# An antibody Fv against the GTE2 bromodomain

The starting design was an antibody Fv, with a heavy chain (HC) and a light chain (LC), directed at the bromodomain of Arabidopsis thaliana transcription factor GTE2.

Target: KVLKSMMTTCGQILVKLMKHKWSWVFLNPVDVVGLGLHDYHRIVDKPMDLGTVKMNLEKGLYRSPIDFASDVRLTFTNAMSYNPKGQDVYLMAEKLLSQFDVWFNPT

Starting design: VH: QVQLVQSGAEVKKPGASVKVSCKASGYTLLWNNMEWVRQAPRQGLEWMGEILPVIDISRLNQKFKDRVTMTRDTSTSTVYMELSSLRSEDTAVYYCARGTAETGIDYWGQGTLVTVSS VL: DIVMTQTPLSLSVTPGQPASISCRSSQSLLDDAGINNLYWYLHKPGQPPQLLIYEASNRASGVPDRFSGSGSGTDFTLKISRVEAEDVGVYYCMQDYTQQITFGGGTKVEIK

The two are predicted to dock like this:
Amino acid sequence: KVLKSMMTTCGQILVKLMKHKWSWVFLNPVDVVGLGLHDYHRIVDKPMDLGTVKMNLEKGLYRSPIDFASDVRLTFTNAMSYNPKGQDVYLMAEKLLSQFDVWFNPT
Amino acid sequence: QVQLVQSGAEVKKPGASVKVSCKASGYTLLWNNMEWVRQAPRQGLEWMGEILPVIDISRLNQKFKDRVTMTRDTSTSTVYMELSSLRSEDTAVYYCARGTAETGIDYWGQGTLVTVSS
Amino acid sequence: DIVMTQTPLSLSVTPGQPASISCRSSQSLLDDAGINNLYWYLHKPGQPPQLLIYEASNRASGVPDRFSGSGSGTDFTLKISRVEAEDVGVYYCMQDYTQQITFGGGTKVEIK
């Protein structure tokens, strides 16, 4: 009952996040091969994106809100690890992460 | 210093395509959005779309969705905008411009005049 | 799409006098972070457009302090405290609140 209500709230937060003007940057897995990002997997251990988070949430693959939040945060921390500080993708990820924490942490 | 240098003016017939280039210097092209904005004679500014070169994705104004393709060549620090099935109302100056998360669209290229006439 | 309406369509200003340009959006540009997603550009004759104001009220680098932006939600104003000859051109507001960027119709500023 309480867990089901909390997971519904996670879904609502994800919808808000995906409507953000910069979310389009993070909707899909990084195409490492197509983009020629030869060092990507050396720097990013577990790739993640908001589209994959949405799919996992819809399939009931997250056992708790904490597991959901871990993957949302990973999406942005991966981008901050791979992209130089001060570059646009880093700044987008940093701000989206901060906004997510504002929405999520009151739970 | 940031510079965006565009290819030269083009004259095209209706039904043809045009491909405008935009070469970036003074920053790393990969890390910022590139916007395309046009201005028809005696008209205002019209956003056409944007590309994020680092992940090679584009977001287009729905008005142009079927006719615009944006590509990039990171090795030459160049972005391209191709507009197909040209009509006389596509006569305009086409600008590339750098987009940033912090300040929005900040630096603009010099513009490329495309004239479509029979 | 968010419609951006600018008034007036043109201004003729005596040098040294103030000028004020209005921009109204068809929906609020204020986001959940408290940021107004509204920008001002100046398109001078023979030059590409240049950014003046971002996020409604912040001057871009190199923009003189006689330019100021204000407003929130749906109503925004660009003010030039003392118009100079170099300020001649067409001023545009722009929003990037949605994923479909739109510009206002422009306000032409002339010296008279």

All structures and binding effects described here were computed, and none was measured. Numbering runs sequentially along each chain and follows no antibody scheme.

The second HC loop lay across target Trp24, Val25 and Leu35, while HC Ala101, in the third, sat against target Trp22 and Met92. The LC made mostly polar contacts, including a salt bridge from LC Asp96 to target Lys21. Each variant was compared with the reference, the best design up to that point.

## HC N33W

HC Asn33, in CDR-H1, only grazed target Trp24, Asp88 and Met92. Carrying N33W, the binder was predicted to bind worse than the reference. The variant could not be placed reliably, so crowding by the large indole ring is only a plausible explanation.

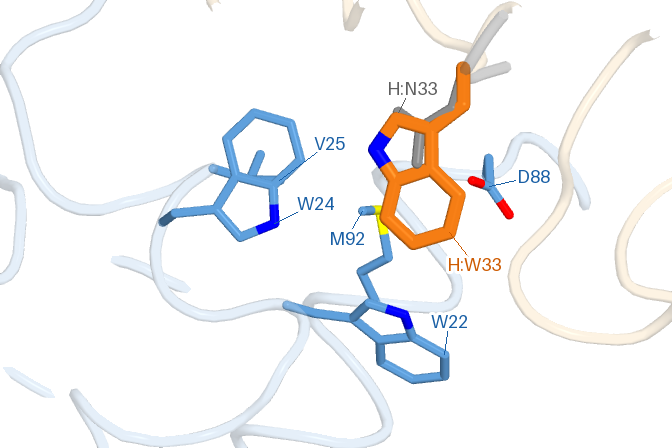
HC N33W, with the old side chain gray, the new one orange, and target Trp22, Trp24, Val25, Asp88 and Met92 blue. Throughout, dashed lines are the polar contacts of just the one model drawn; the discussion ignores those that don't recur across predictions.

## HC L52K

HC Leu52, in CDR-H2, rested on target Trp24 and Val25. The L52K variant was modelled as engaging the target less strongly than the reference did. Its orientation was uncertain, but burying a charged amine against these nonpolar side chains would probably be costly.

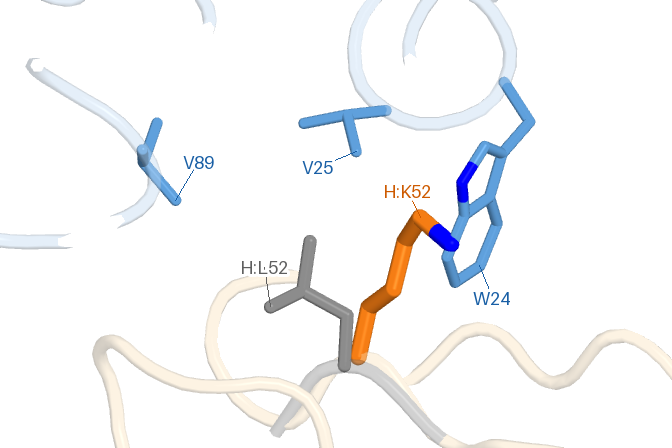
HC L52K laid onto the earlier design's pose, beside target Trp24, Val25 and Val89.

## HC G99Y

HC Gly99, in CDR-H3, made only marginal contact with target Asp88. Versus the reference, the G99Y variant was predicted to be much the stronger binder, and it became the new reference.

The tyrosine hydrogen-bonded to target Trp22 and lay against both that ring and target Met92. LC Gln99 also gained hydrogen bonds to target Ser23 and the backbone of target Met18. The phenol ring probably filled space that glycine had left empty.

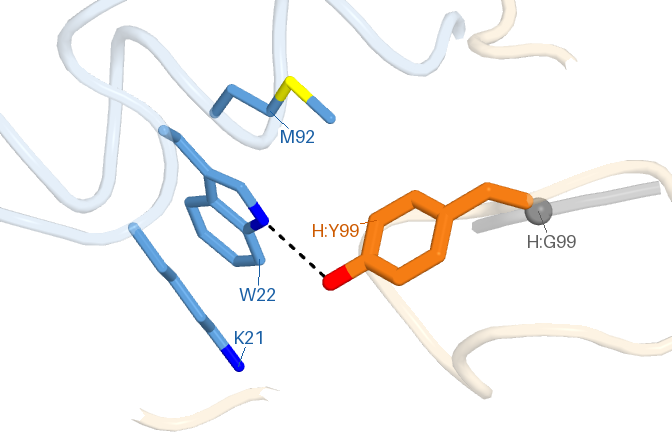
HC G99Y with target Lys21, Trp22 and Met92.

## LC Y97F

LC Tyr97, in CDR-L3, brushed target Lys21. With Y97F, the binder was expected to hold the target about as firmly, and the edit was not kept. Phenylalanine made the same glancing contact, suggesting that the hydroxyl contributed little.

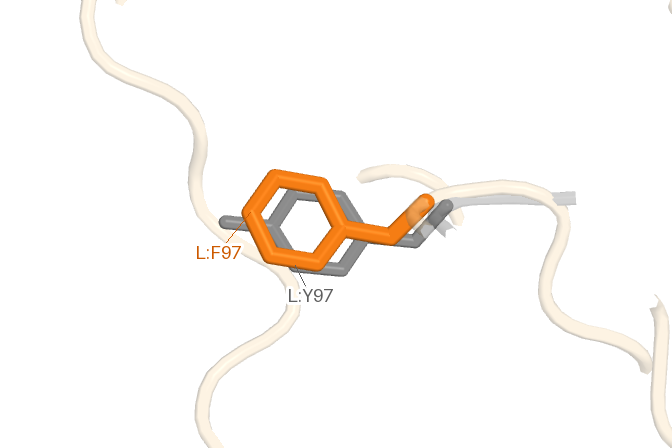
LC Y97F, with no target residue near enough to draw.

## LC D32L

LC Asp32, in CDR-L1, hydrogen-bonded to target Trp103 in the reference. D32L was predicted to disfavor complex formation strongly. No dependable structure emerged, but leucine cannot accept a hydrogen bond from an indole NH, which may account for the loss.

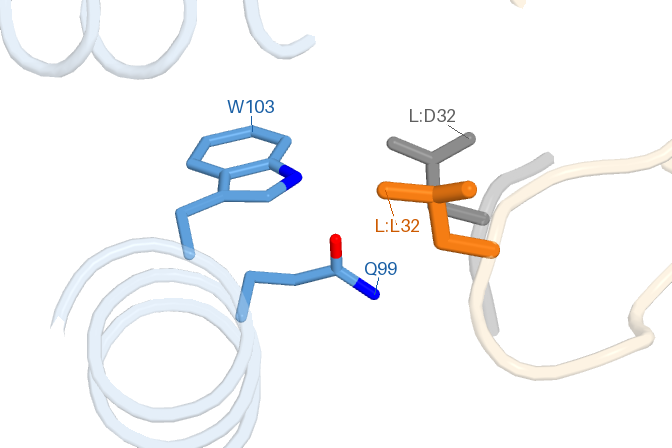
LC D32L with target Gln99 and Trp103.

## HC N32T

HC Asn32, in CDR-H1, lay against target Asp88. Carrying N32T, the binder was predicted to bind much like the reference, which was retained. Threonine had no persistent contact with the target, while HC Ile57 newly met target Asn28, so small changes may have cancelled.

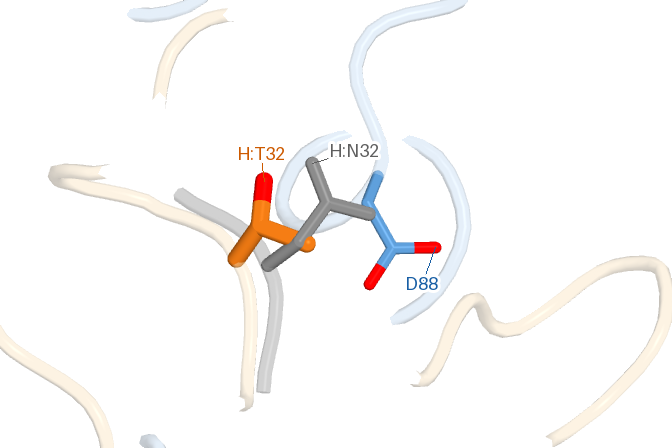
HC N32T with target Asp88.

## HC P53S

HC Pro53, in CDR-H2, had no lasting contact with the target. The P53S variant was modelled as engaging the target about as strongly as the reference did, and was set aside. Serine likewise found no partner. HC Arg59 lost its hydrogen bond to the target Lys21 backbone and HC Tyr99 its packing against target Trp22, apparently at little cost.

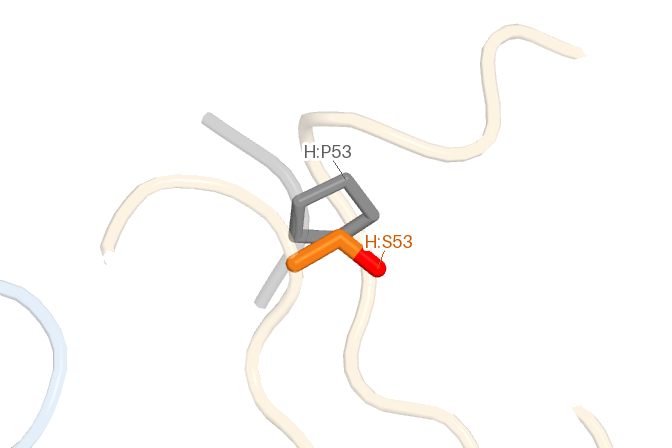
HC P53S, with no target residue within drawing range.

## LC D32I

This edit put a branched hydrocarbon in place of LC Asp32, the hydrogen-bond partner of target Trp103. Versus the reference, the D32I variant was predicted to be by far the weaker binder. As with leucine, its placement was unreliable. The two results suggested that this site needed a polar partner, despite the aromatic neighbor.

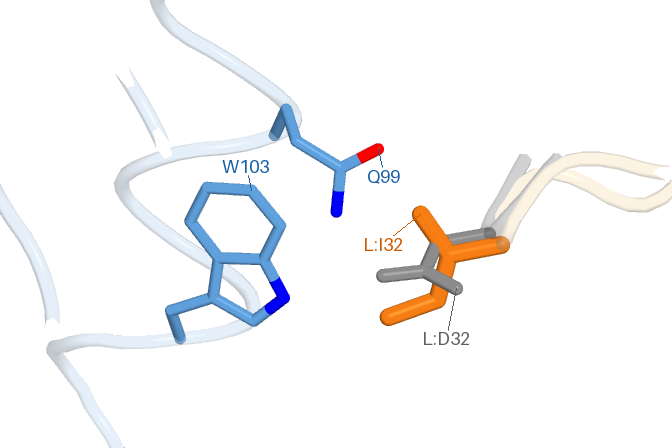
LC D32I with target Gln99 and Trp103.

## HC R59E

HC Arg59, in CDR-H2, leaned on target Trp24 and hydrogen-bonded to the backbone of target Lys21. With R59E, the binder was expected to hold the target less firmly.

Glutamate scarcely reached target Trp24. LC Gln99 lost its hydrogen bonds to target Met18, His20 and Ser23, though it now touched target Trp24, and HC Ala101 met target Leu91. A carboxylate cannot donate a hydrogen bond to a backbone carbonyl, and its charge may have unsettled the nearby polar network.

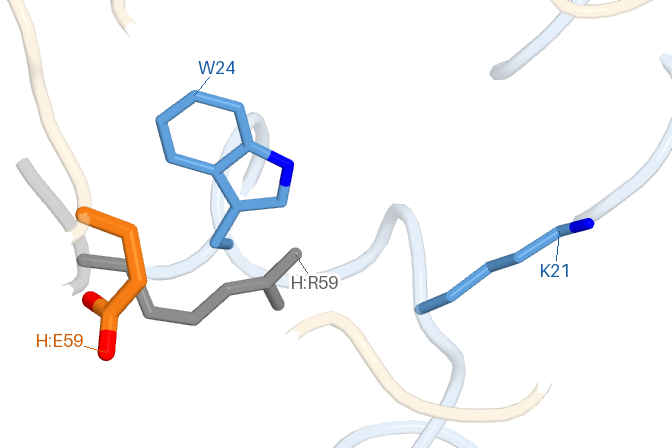
HC R59E with target Lys21 and Trp24.

## HC I55Y

HC Ile55, in CDR-H2, contacted target Val25 and Leu35. I55Y was predicted to favor complex formation strongly, and was carried forward with HC G99Y.

Tyrosine spread over target Val25, Val30 and Tyr82 and hydrogen-bonded to target Asn83. HC Asn32 gained hydrogen bonds to target Gln87 and the Asp88 backbone, although some packing against target Trp22 and Trp24 was lost. A ring tipped with a hydroxyl probably suited this nonpolar patch with its polar edge.

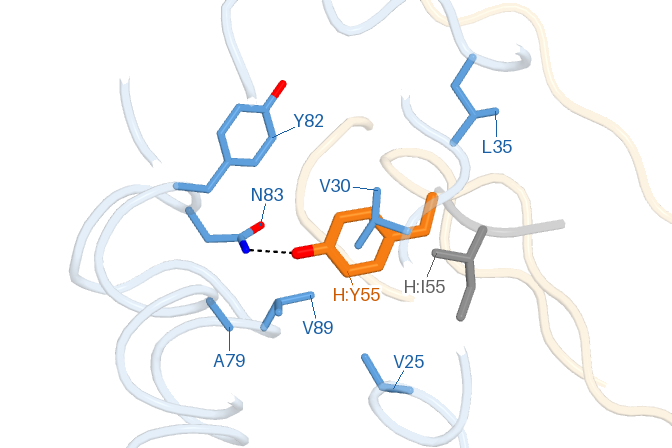
HC I55Y with target Val25, Val30, Leu35, Tyr82 and Asn83.

## HC L52P

HC Leu52 now sat on target Val25 and Val89. Carrying L52P, the binder was predicted to bind far worse than the reference. Proline touched target Trp24 instead of the valines, and HC Asn32 lost its hydrogen bonds to target Gln87 and Asp88. The short, rigid ring probably underfilled the site and may have distorted the loop.

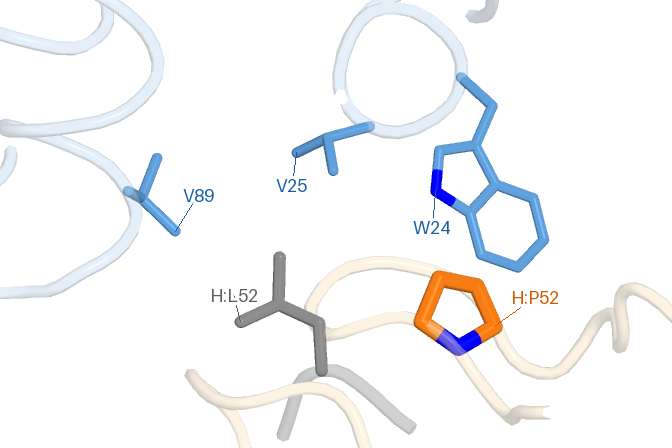
HC L52P with target Trp24, Val25 and Val89.

## HC W31D

HC Trp31, in CDR-H1, covered target Tyr82, Asn83, Pro84 and Gln87. The W31D variant was modelled as engaging the target more strongly than the reference did, and replaced it.

Aspartate kept the contact with target Gln87, and its backbone hydrogen-bonded to that of target Asp88. HC Asn32 exchanged its earlier bonds for one to the target Asp88 side chain, while HC Leu52 regained target Trp24 and HC Tyr55 reached target Val89. Shedding bulk may have let the backbones approach; any role for the charge remained unclear.

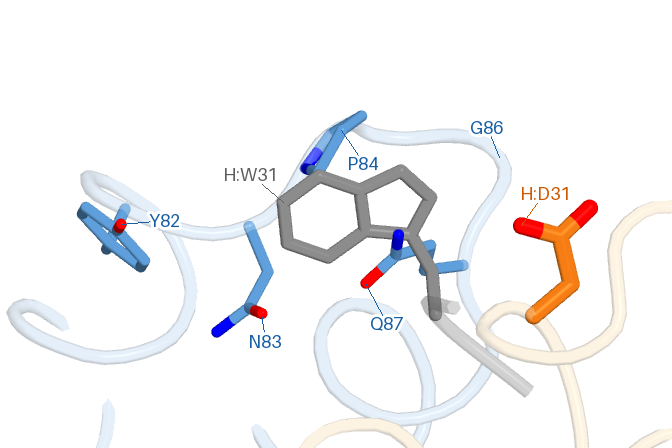
HC W31D with target Tyr82, Asn83, Pro84 and Gln87.

## LC D96E

LC Asp96, in CDR-L3, lay alongside target Lys21 in a salt bridge. Versus the reference, the D96E variant was predicted to be about as good a binder, and was not adopted. Glutamate preserved the pairing, presumably because the flexible lysine accommodated the extra length.

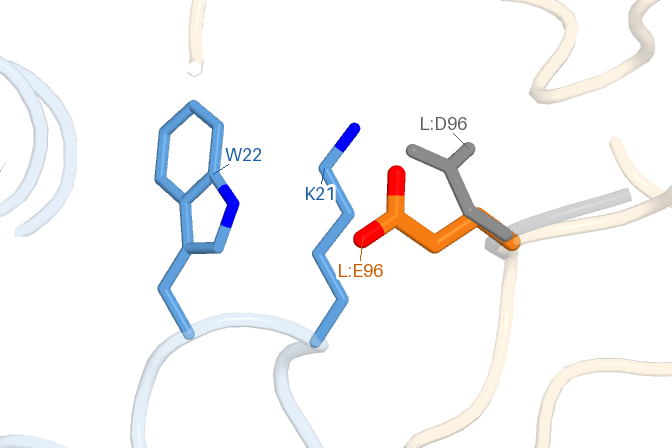
LC D96E with target Lys21 and Trp22.

## HC A101N

HC Ala101 nestled among target Trp22, Asp88, Leu91 and Met92, its backbone hydrogen-bonded to that aspartate. With A101N, the binder was expected to hold the target far less firmly. Asparagine kept these contacts except the one with target Met92, which hardly explains so large an effect. Confining a polar amide in a tight, largely nonpolar site is one possible cause.

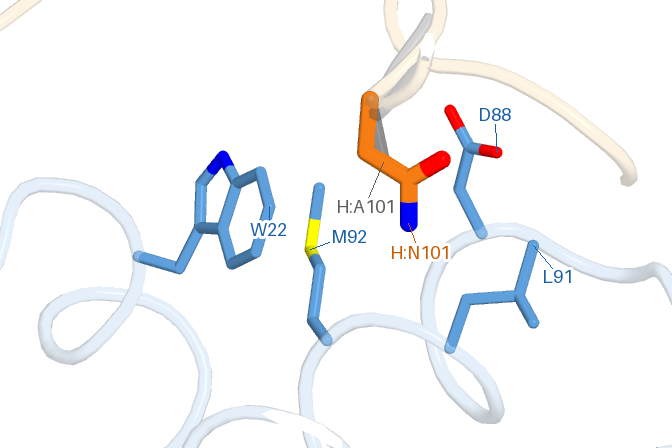
HC A101N with target Trp22, Asp88, Leu91 and Met92.

## HC L52W

HC Leu52 by now spanned target Trp24, Val25 and Val89. L52W was predicted to disfavor complex formation. Tryptophan kept those partners and added target Met92, but HC Tyr55 lost its packing against target Val30, as did HC Ala101 against target Asp88. Taken with lysine and proline, this suggested a site suited to a medium-sized hydrophobic side chain.

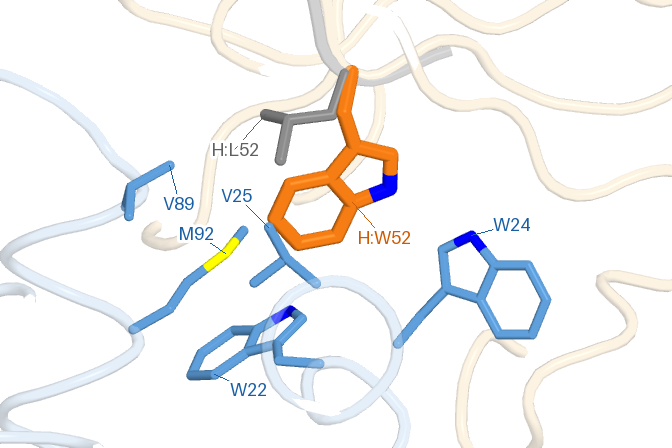
HC L52W with target Trp22, Trp24, Val25, Val89 and Met92.

## HC R59M

In this reference, HC Arg59 simply rested on target Trp24. Carrying R59M, the binder was predicted to bind about as well, and arginine stayed. Methionine maintained the contact, so a positive charge seemed dispensable, and the earlier glutamate result may have reflected its negative charge or poorer packing.

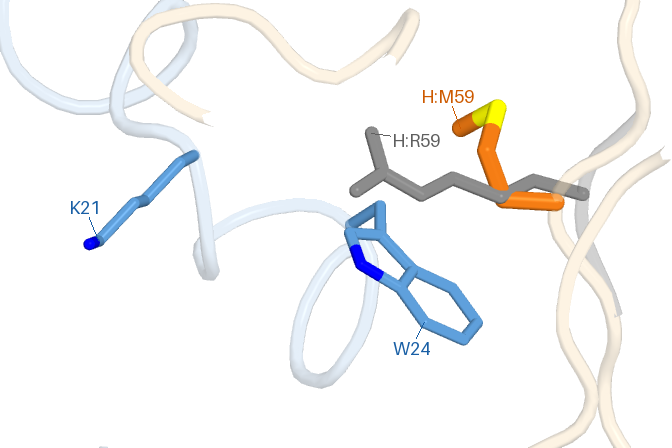
HC R59M with target Lys21 and Trp24.

## HC L30Y

HC Leu30, in CDR-H1, just skimmed target Gln87. The L30Y variant was modelled as engaging the target about as strongly as the reference did, and was not kept. Tyrosine made equally faint contact, as might be expected at the rim of an interface.

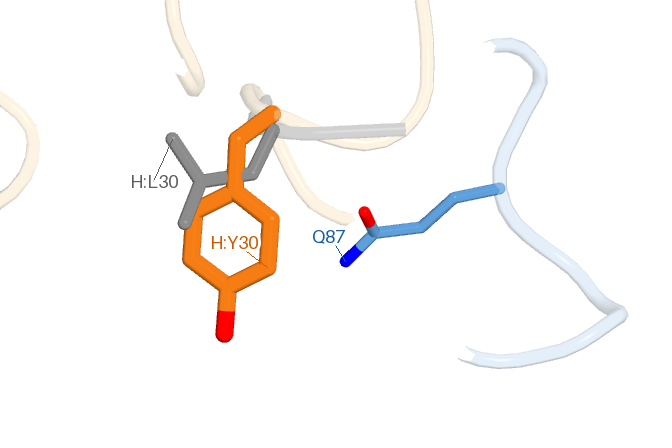
HC L30Y with target Gln87.

## HC E50M

HC Glu50, in CDR-H2, abutted target Trp24. Versus the reference, the E50M variant was predicted to be a comparable binder, leaving the reference unchanged. Methionine met the same ring, suggesting that shape mattered more here than charge.

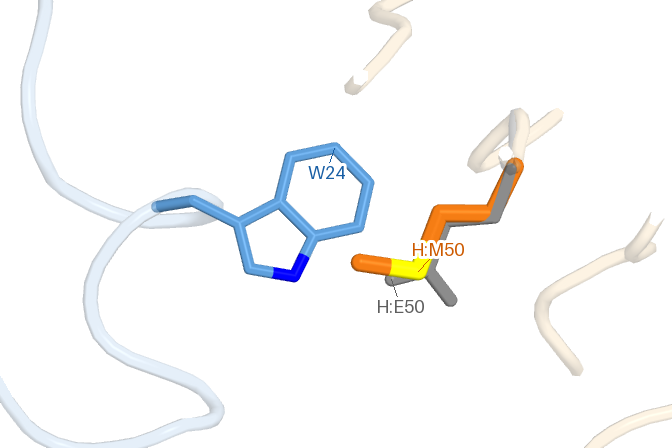
HC E50M with target Trp24.

## The final design and the target's preferences

The best design of the series carried HC W31D/I55Y/G99Y. It was predicted to bind far better than the starting design, with a confidently modelled interface.

Final design: VH: QVQLVQSGAEVKKPGASVKVSCKASGYTLLDNNMEWVRQAPRQGLEWMGEILPVYDISRLNQKFKDRVTMTRDTSTSTVYMELSSLRSEDTAVYYCARYTAETGIDYWGQGTLVTVSS VL: DIVMTQTPLSLSVTPGQPASISCRSSQSLLDDAGINNLYWYLHKPGQPPQLLIYEASNRASGVPDRFSGSGSGTDFTLKISRVEAEDVGVYYCMQDYTQQITFGGGTKVEIK

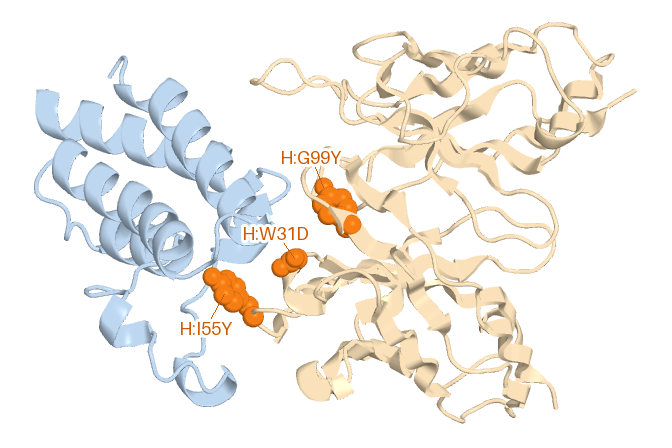
The final complex, with the target pale blue, the binder pale orange and the side chains that differ from the start as orange spheres.

The predictions favored tyrosines that offered both a ring and a hydrogen bond: at HC 99 beside target Trp22, and at HC 55 against target Val25, Val30 and Asn83. They preferred leucine at HC 52 over target Trp24, Val25 and Val89, a small alanine at HC 101 near target Leu91 and Met92, and aspartate over tryptophan at HC 31. On the LC, they favored Asp32 facing target Trp103 and accepted either acid at position 96 opposite target Lys21.

The changes they disfavored were aliphatic side chains at LC 32, asparagine at HC 101, glutamate at HC 59, tryptophan at HC 33, and lysine, proline or tryptophan at HC 52. Added bulk appeared to help only where the target offered both room and matching chemistry.